# Side-chain swaps in a minibinder for an oyster NTR domain-containing protein

The target is an NTR domain-containing protein from Ostreidae.

Target sequence: MVYLCVLVGLSSMITQTLCCKCPTLTREQQFCNSDFSLVGKPVGKFLTNDKNSTVHVIQVRLFNHLPLNVGPHYIELESPISQTGCGIQLEIGHDYVFNAIFLGGIRGKITKCGWNEKWAEVPEVLRRPLLMNSIPCPEVLNPAQIEAFFDYHN

Starting binder sequence: DLRKELLKKMKEEAKKYPNIKSVKFYILKKSGRYRGHLFITDKNGKKIQIKFYMTPSGKYYEKEVK

The predicted pose of the binder on its target:
């Protein structure tokens, strides 16, 4: 289990209550559990109306599994602002692979718990299967995999 | 075809909700699998999402998202 924490230097118990807690999954498992995937470049961001999340505007680059019916090659990826919500920071102008939960329209959700990584840092063994849409996913889901699929936690 | 079969199941599920203000159907395809999303807004503004999954062999699962 990987912990992403804000360290305050007082107590490990306090830092655990402020931490993002993620299931330990492989990149392939996180791909298979997500609703859609893309490689894209952050070009801007804005806050949600409730101001609890940042919506990242992503220019689609190499591929996109979310079908776009019209015009612009942009996807919106929403991420919580808070550390306890497992928010993710993105660098403008870098290509990333994203694996997101679908929220409707052109919007998805990403967190630190999902496979969301600079494209340059993705191992070559995974880049080609991603581009060819050939990453193997289990056909038969056990009860835990069914739960993870339907309740995918970023 | 599996896409049409999934859409039929999603439409049947939507019929179980009598007070619909709006409904949206989405089907996403990834790695030979179909993922359906049914978004329902009832007349009271309550929002319901039901997820669907269909395997390449036609096995089918559904679950309401809280």
């Amino acid at each position: 289990m990987v912990y992403l924490c804000v360290l305050v230097g007082l107590s490990s118990m306090i830092t655990q209550t402020l931490c993002c807690k993620c299931p330990t999954l492989t990149r392939e498992q996180q791909f298979c559990n997500s609703d859609f995937s893309l490689v894209g470049k952050p070009v801007g961001k804005f806050l949600t109306n409730d101001k609890n999340s940042t919506v990242h505007v992503i220019q689609v680059r190499l591929f996109n599994h979310l079908p776009l019916n019209v015009g612009p090659h942009y996807i919106e990826l929403e991420s919580p602002i808070s550390q306890t919500g497992c928010g993710i920071q993105l660098e403008i102008g870098h290509d990333y692979v994203f694996n997101a939960i679908f929220l409707g329209g052109i919007r998805g959700k990403i967190t630190k718990c999902g496979w969301n990584e600079k494209w340059a840092e993705v191992p070559e063994v995974l880049r080609r299967p991603l581009l060819m849409n050939s990453i193997p996913c289990p056909e038969v889901l056990n009860p835990a995999q069914i739960e993870a699929f339907f309740d995918y936690h970023n | 075809d599996l896409r049409k079969e999934l859409l039929k199941k999603m439409k049947e599920e939507a019929k179980k909700y009598p007070n619909i203000k709006s409904v949206k159907f989405y089907i996403l395809k990834k790695s030979g699998r179909y993922r359906g999303h049914l978004f329902i807004t009832d007349k009271n503004g309550k929002k319901i999402q039901i997820k669907f999954y269909m395997t390449p062999s036609g096995k089918y699962y559904e679950k309401e998202v809280k």

All structures here are computed, and every effect on binding is judged from those models rather than measured.

## Step 1: H37Q

The binder's H37, on its second strand, hydrogen-bonds to target D35 and rests against target F102. Swapping it for glutamine is predicted to destabilize the complex. Q37 keeps both interactions, although binder Y26 no longer lies against target G105. A flat ring may suit the F102 surface better than a flexible amide. The starting design remains the running best.

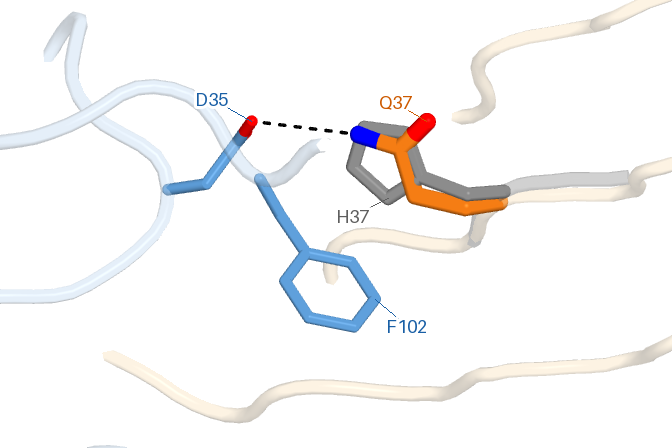
H37Q beside target D35 and F102, with the old side chain in gray, the new one in orange and target residues in blue. In every panel, a dashed line is a polar contact in that particular model; only those that persist from model to model count as bonds in the text.

## Step 2: R35Y and V65I

Binder R35 hydrogen-bonds to the backbone of target C32 and S34 and lies against D35 and F149, while binder V65 only grazes target F150. The models predict a less stable complex, and neither swap is kept. Y35 holds on to target C32 and F149 but loses S34 and D35. Binder I65 reaches target H153 and N154, which apparently does not compensate.

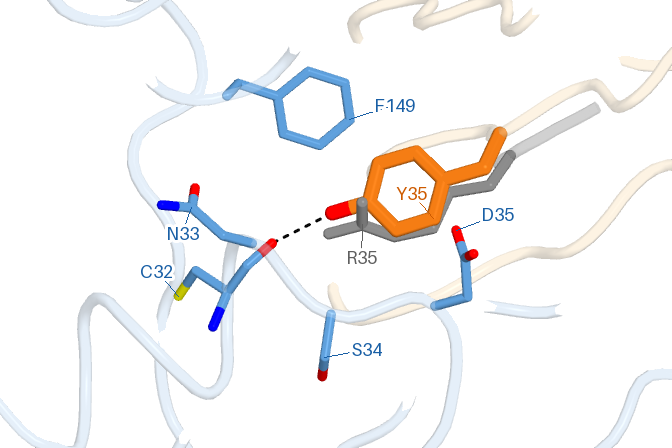
R35Y with target C32, S34, D35 and F149.

## Step 3: K30V and Y53I

On the first strand, binder K30 hydrogen-bonds to target F31, S34 and S37 and packs against F31 and H65. Binder Y53, on the third, covers target L141 and F149. Together the swaps are predicted to destabilize the complex, so both are dropped. V30 meets target F31, D35 and H65 without hydrogen bonds, I53 keeps only F149, and binder R33 leaves target C137 and P138 for C32. Either swap could be responsible.

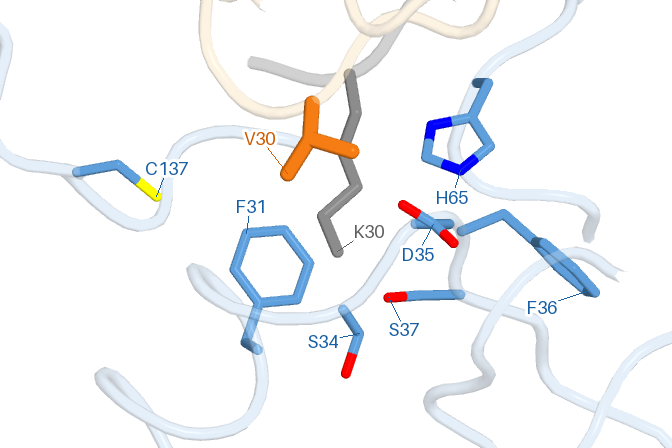
K30V with target F31, S34, D35, S37 and H65.

## Step 4: R35F

Binder R35, with its hydrogen bonds to the target's C32 and S34 backbone, now changes alone. Phenylalanine is predicted to destabilize the complex and is set aside. The ring still packs against target D35 and F149 but cannot make those bonds, suggesting that this site needs a polar group as well as packing.

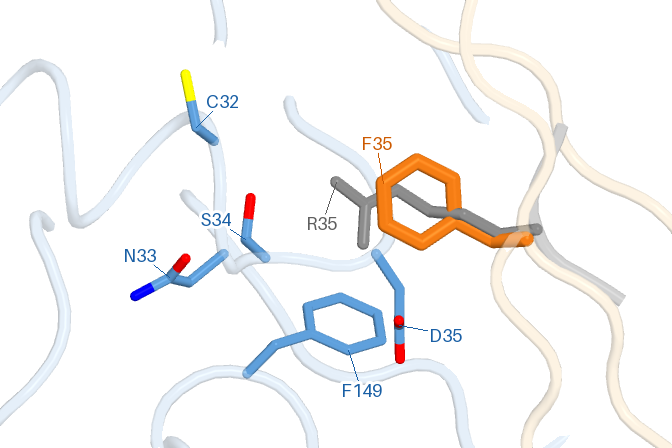
R35F with target C32, S34, D35 and F149.

## Step 5: H37K and K63E

Binder H37 touches target D35 and F102. Binder K63, on the fourth strand, forms salt bridges with target E147 and D151 and lies across F150. A large destabilization is predicted, and the running best stands. K37 gains a salt bridge to target D35 but gives up F102, while E63 puts a negative charge near target E147. Repulsion and lost packing may both contribute.

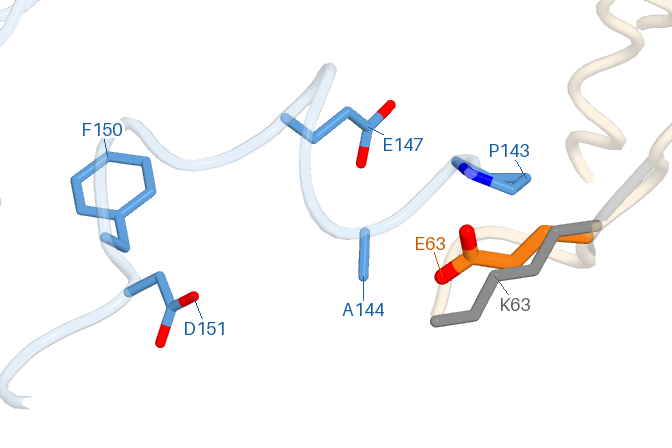
K63E with target E147, F150 and D151.

## Step 6: L28A and K63P

Binder L28 nestles among target D35, L66, P67 and F102, and binder K63 pairs with target E147 and D151. These swaps are predicted to destabilize the complex severely and are discarded. The binder cannot be placed reliably, so explanations rest on chemistry: alanine would leave a largely hydrophobic site underfilled, and proline would remove the charge and could distort the strand.

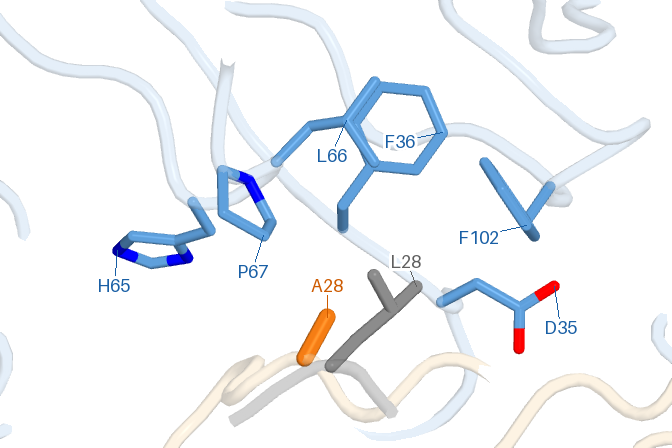
L28A, laid onto the earlier design's pose, with target D35, L66, P67 and F102.

## Step 7: Y26G and R33A

Binder Y26 lies over target F102, G104 and G105, hydrogen-bonding to the G105 backbone. Binder R33 bonds to the backbone of target C137 and P138. Trimming both is predicted to destabilize the complex, and the running best is unchanged. Neither G26 nor A33 keeps steady contact with the target, probably because they are too short to reach it.

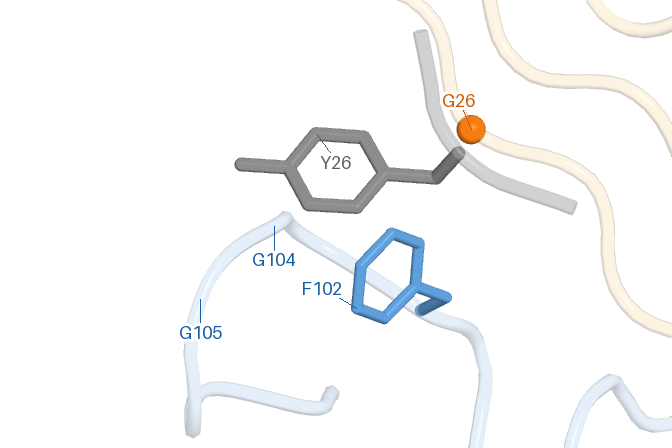
Y26G with target F102, G104 and G105.

## Step 8: F39M

Binder F39, on the second strand, sits against target F102, L103 and G104. With methionine the complex is predicted to be less stable, so F39 stays. M39 touches the same residues, and the contacts alone do not explain the drop. A rigid aromatic ring may cover this stretch of target strand better than a flexible chain.

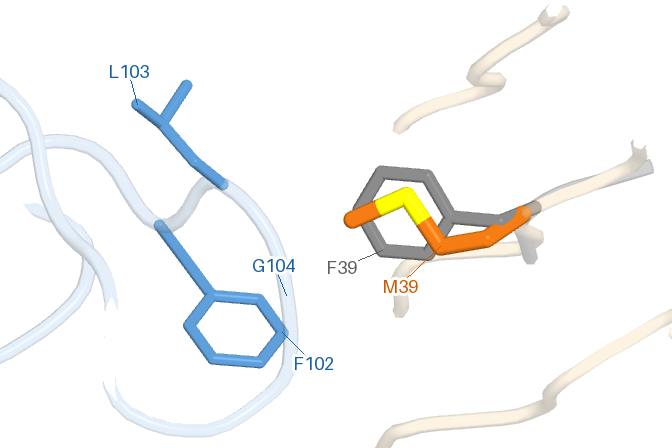
F39M with target F102, L103 and G104.

## Step 9: K30Y and K51G

Binder K30 engages target F31, S34, S37 and H65, and binder K51, on the third strand, leans on target F150. The pair is predicted to destabilize the complex greatly and is not carried forward. Y30 makes broad contact, adding target D35, F36 and N133, but G51 scarcely reaches F150. Glycine may cost both packing and strand rigidity, though tyrosine's share is unknown.

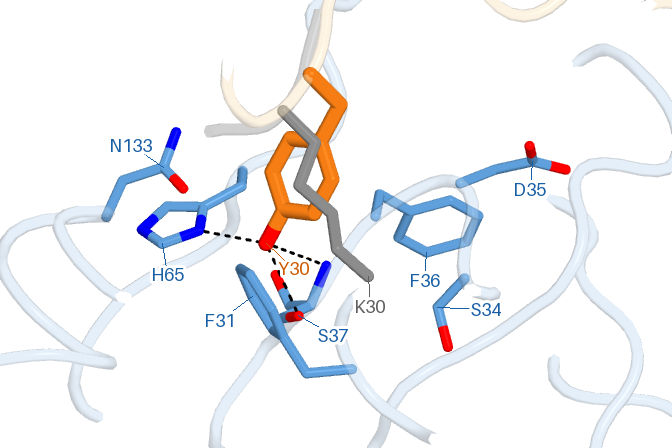
K30Y with target F31, D35, F36, S37, H65 and N133.

## Step 10: R33E and K63Y

Binder R33 bonds to the backbone of target C137 and P138, while binder K63 faces the acidic target residues E147 and D151. The prediction is a sharply destabilized complex, leaving the running best in place. No dependable binding arrangement emerges. Glutamate cannot donate hydrogen bonds to backbone carbonyls and tyrosine cannot form salt bridges, so either could be the cause.

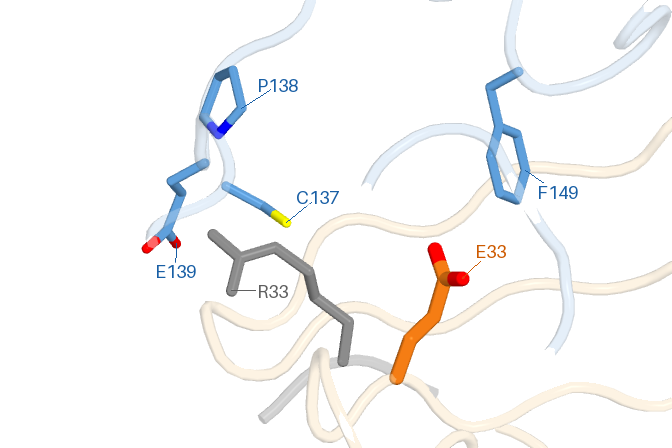
R33E, laid onto the earlier design's pose, with target C137, P138 and E139.

## Step 11: Y26F and R33H

Binder Y26 spans target F102, G104 and G105, and binder R33 holds the target loop at C137 and P138. Predicted stability is about the same, and the swaps are not adopted. F26 keeps only target F102, while H33 still bonds to and packs against C137. New hydrogen bonds from binder K29 and S31 to target N133 may offset the losses.

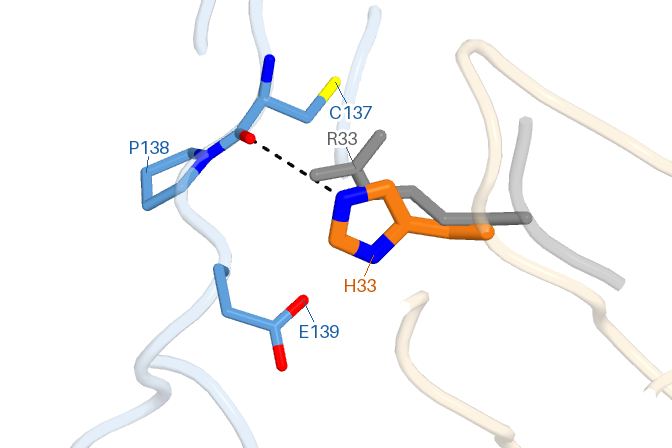
R33H with target C137, P138 and E139.

## Step 12: L28M and K30I

Binder L28 contacts target D35, L66, P67 and F102, and its strand neighbor K30 hydrogen-bonds to target F31, S34 and S37. The swaps are predicted to stabilize the complex, and both enter the running best. M28 keeps leucine's partners, while I30 packs against target F31, C32, S34 and D35. Binder K29 and S31 gain hydrogen bonds to the target's N133 and I135 loop. A snugger fit may outweigh lysine's lost bonds, but neither swap can be credited alone.

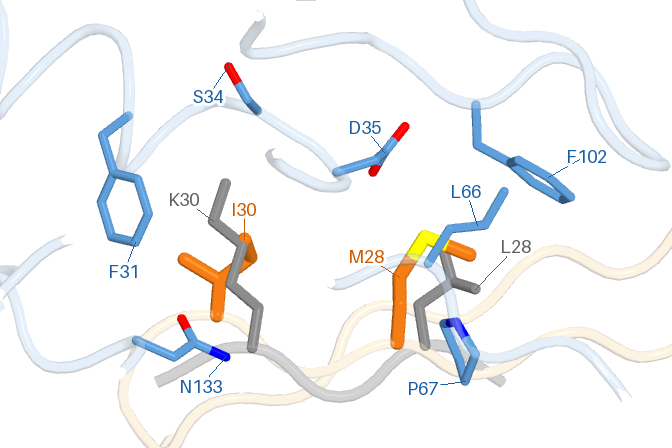
K30I and L28M with target F31, S34, D35, L66, P67 and F102.

## Step 13: G32N and R35N

In the running best, binder loop residue G32 has no lasting target contact. Binder R35 bonds to the backbone of target N33 and S34, forms a salt bridge with D35 and touches F149. This pair is predicted to stabilize the complex and is carried forward. N35 hydrogen-bonds to target D35 and the S34 backbone, while binder N32 just brushes target C137. A compact amide may suit this polar site better than the aromatic rings tried earlier, though G32N could also be helping.

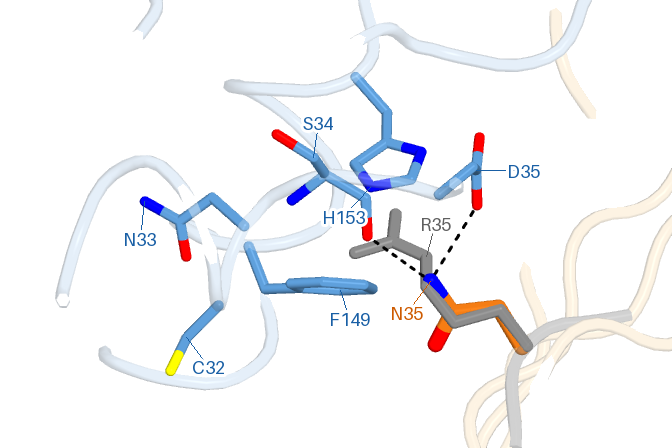
R35N with target N33, S34, D35 and F149.

## Step 14: K51L and Y61F

Binder K51 now packs against target F150 and H153 and bonds to the H153 backbone. Binder Y61, on the fourth strand, rests on target I146 and F150. The complex is predicted to be far less stable, so both residues stay as they were. The models yield no trustworthy placement. Each swap removes a polar tip, but the earlier contacts hardly explain so large an effect.

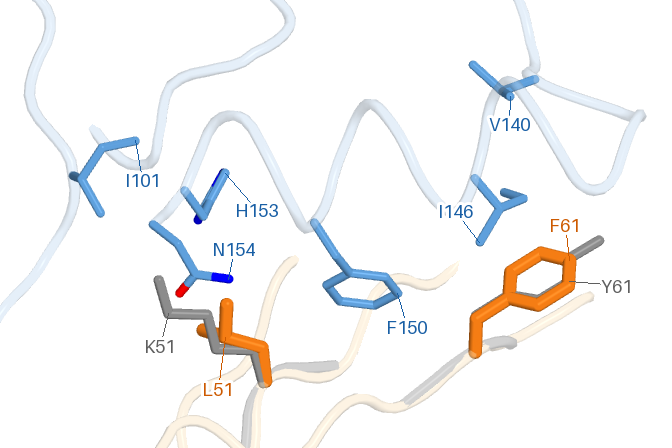
K51L and Y61F, laid onto the earlier design's pose, with target I146, F150 and H153.

## Step 15: S57H and K63M

Binder S57, in a loop, hydrogen-bonds to target E139, and binder K63 lies on target F150 while pairing with D151. Strong destabilization is predicted, and the swaps are dropped. The binder's position becomes uncertain. Methionine resembles lysine without the charge, so the salt bridge may matter. Every variant replacing K63 fares much worse, although each also carries another swap.

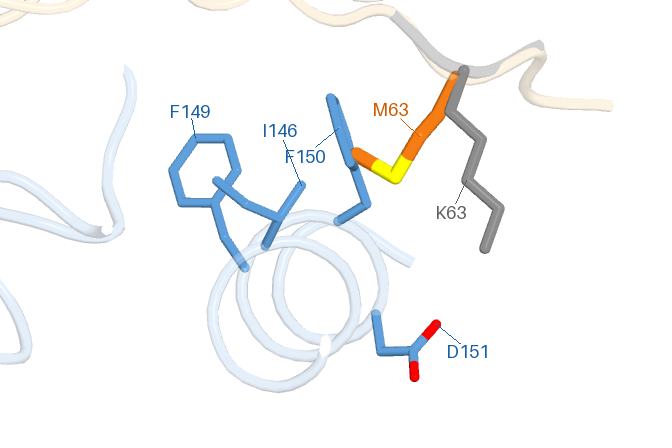
K63M, laid onto the earlier design's pose, with target F150 and D151.

## Step 16: R33K and K59F

Binder R33 now bonds to the backbone of target C32, and binder K59, on the fourth strand, is only in fleeting contact with target E139 and L141. These swaps are predicted to destabilize the complex heavily and are not retained. No reliable docking is found, and the modest earlier contacts do not reveal why.

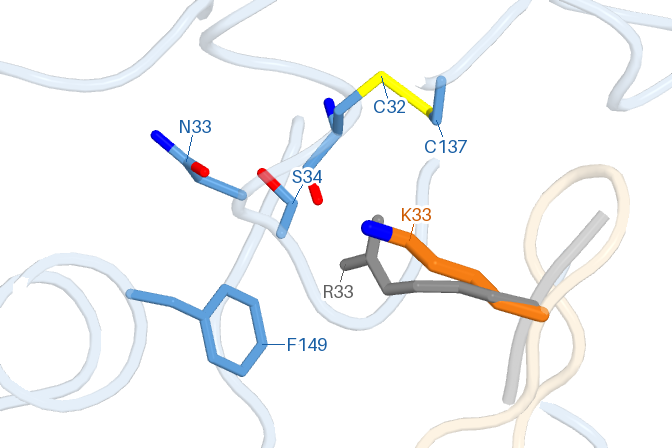
R33K, laid onto the earlier design's pose, with target C32 and C137.

## Step 17: P56S

Binder P56 sits in a loop against target E139. Serine leaves predicted stability essentially unchanged, and the running best keeps proline. S56 hardly meets E139, which suggests that this contact contributes little.

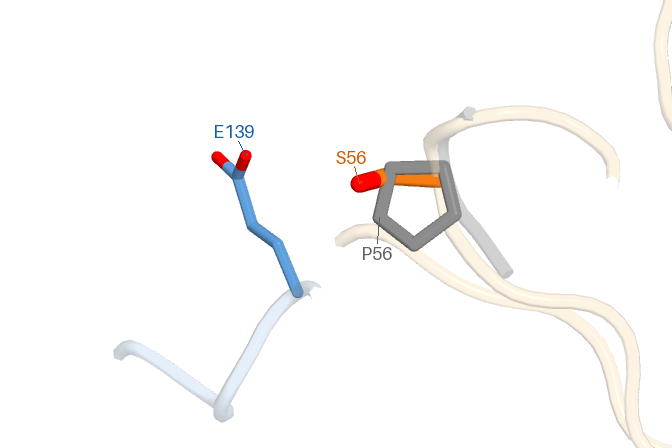
P56S with target E139.

## Step 18: Y26F and F52Y

By now binder Y26 packs only against target F102, and binder F52 skims target F150. The swaps are predicted to destabilize the complex, and neither is taken up. F26 keeps F102, but Y52 has no persistent target contact. Binder M28 also loses target L66, and binder I30 loses target S34. Since Y26F was tolerated in step 11, F52Y may be disturbing the sheet, although the background differs.

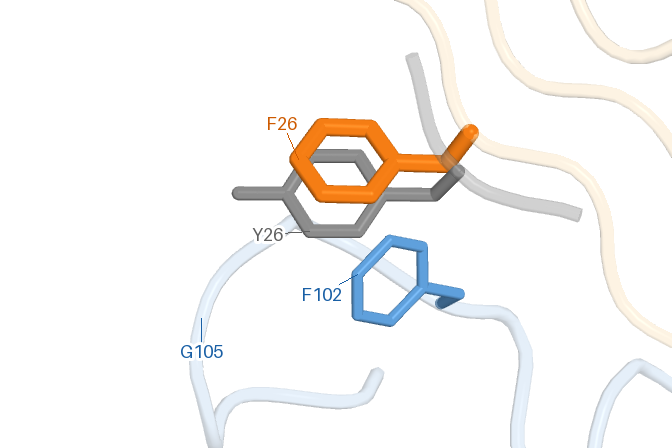
Y26F with target F102 and G105.

## Step 19: Y53L

Binder Y53 now lies against target I146 and F149. Leucine is predicted to stabilize the complex and joins the running best. L53 touches only F149, but binder N35 and K51 also come to pack on that target ring, with K51 leaving target H153. Leucine may let its neighbors close around F149. The similarly sized isoleucine of step 3 came with K30V, so it is not a clean comparison.

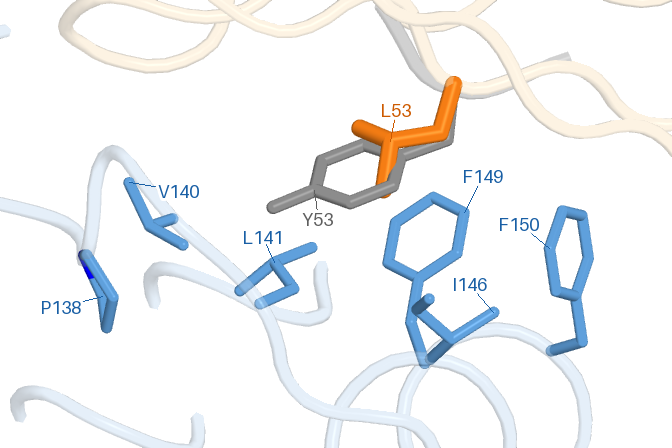
Y53L with target L141, I146, F149 and F150.

## The final design

The best design overall carries L28M, K30I, G32N, R35N and Y53L. Its interface is modelled with confidence, and the complex is predicted to be far more stable than with the starting binder.

Final binder sequence: DLRKELLKKMKEEAKKYPNIKSVKFYIMKISNRYNGHLFITDKNGKKIQIKFLMTPSGKYYEKEVK

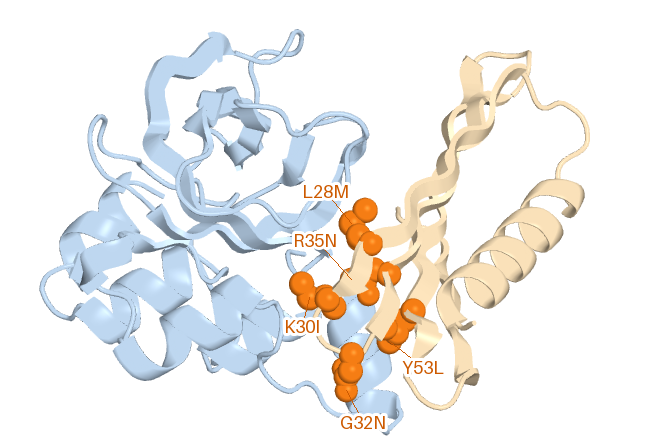
The final complex, with the target in pale blue, the binder in pale orange and the side chains that differ from the start as orange spheres.

## What this target wants from a binder

Around target F102, the predictions favor rings at binder positions 26, 37 and 39, with histidine at 37 also bonding to target D35. Methionine at 28 and isoleucine at 30 are favored together, covering target L66, P67 and F31.

Beside target S34 and D35, they favor a hydrogen-bonding side chain at binder position 35, best as asparagine alongside binder N32. Binder residues 29 to 33 hold the target's N133 to C137 loop, largely through backbone groups, and arginine or perhaps histidine suits position 33.

On the target helix bearing I146, F149 and F150, they favor leucine at binder position 53 and keeping K51, Y61 and the positive charge of K63 near target D151.

The predictions argue against aromatics at binder position 35, glutamine at 37 and methionine at 39. On weaker evidence from paired swaps, they also discourage replacing K63, putting lysine at 37, or cutting interface residues back to glycine or alanine.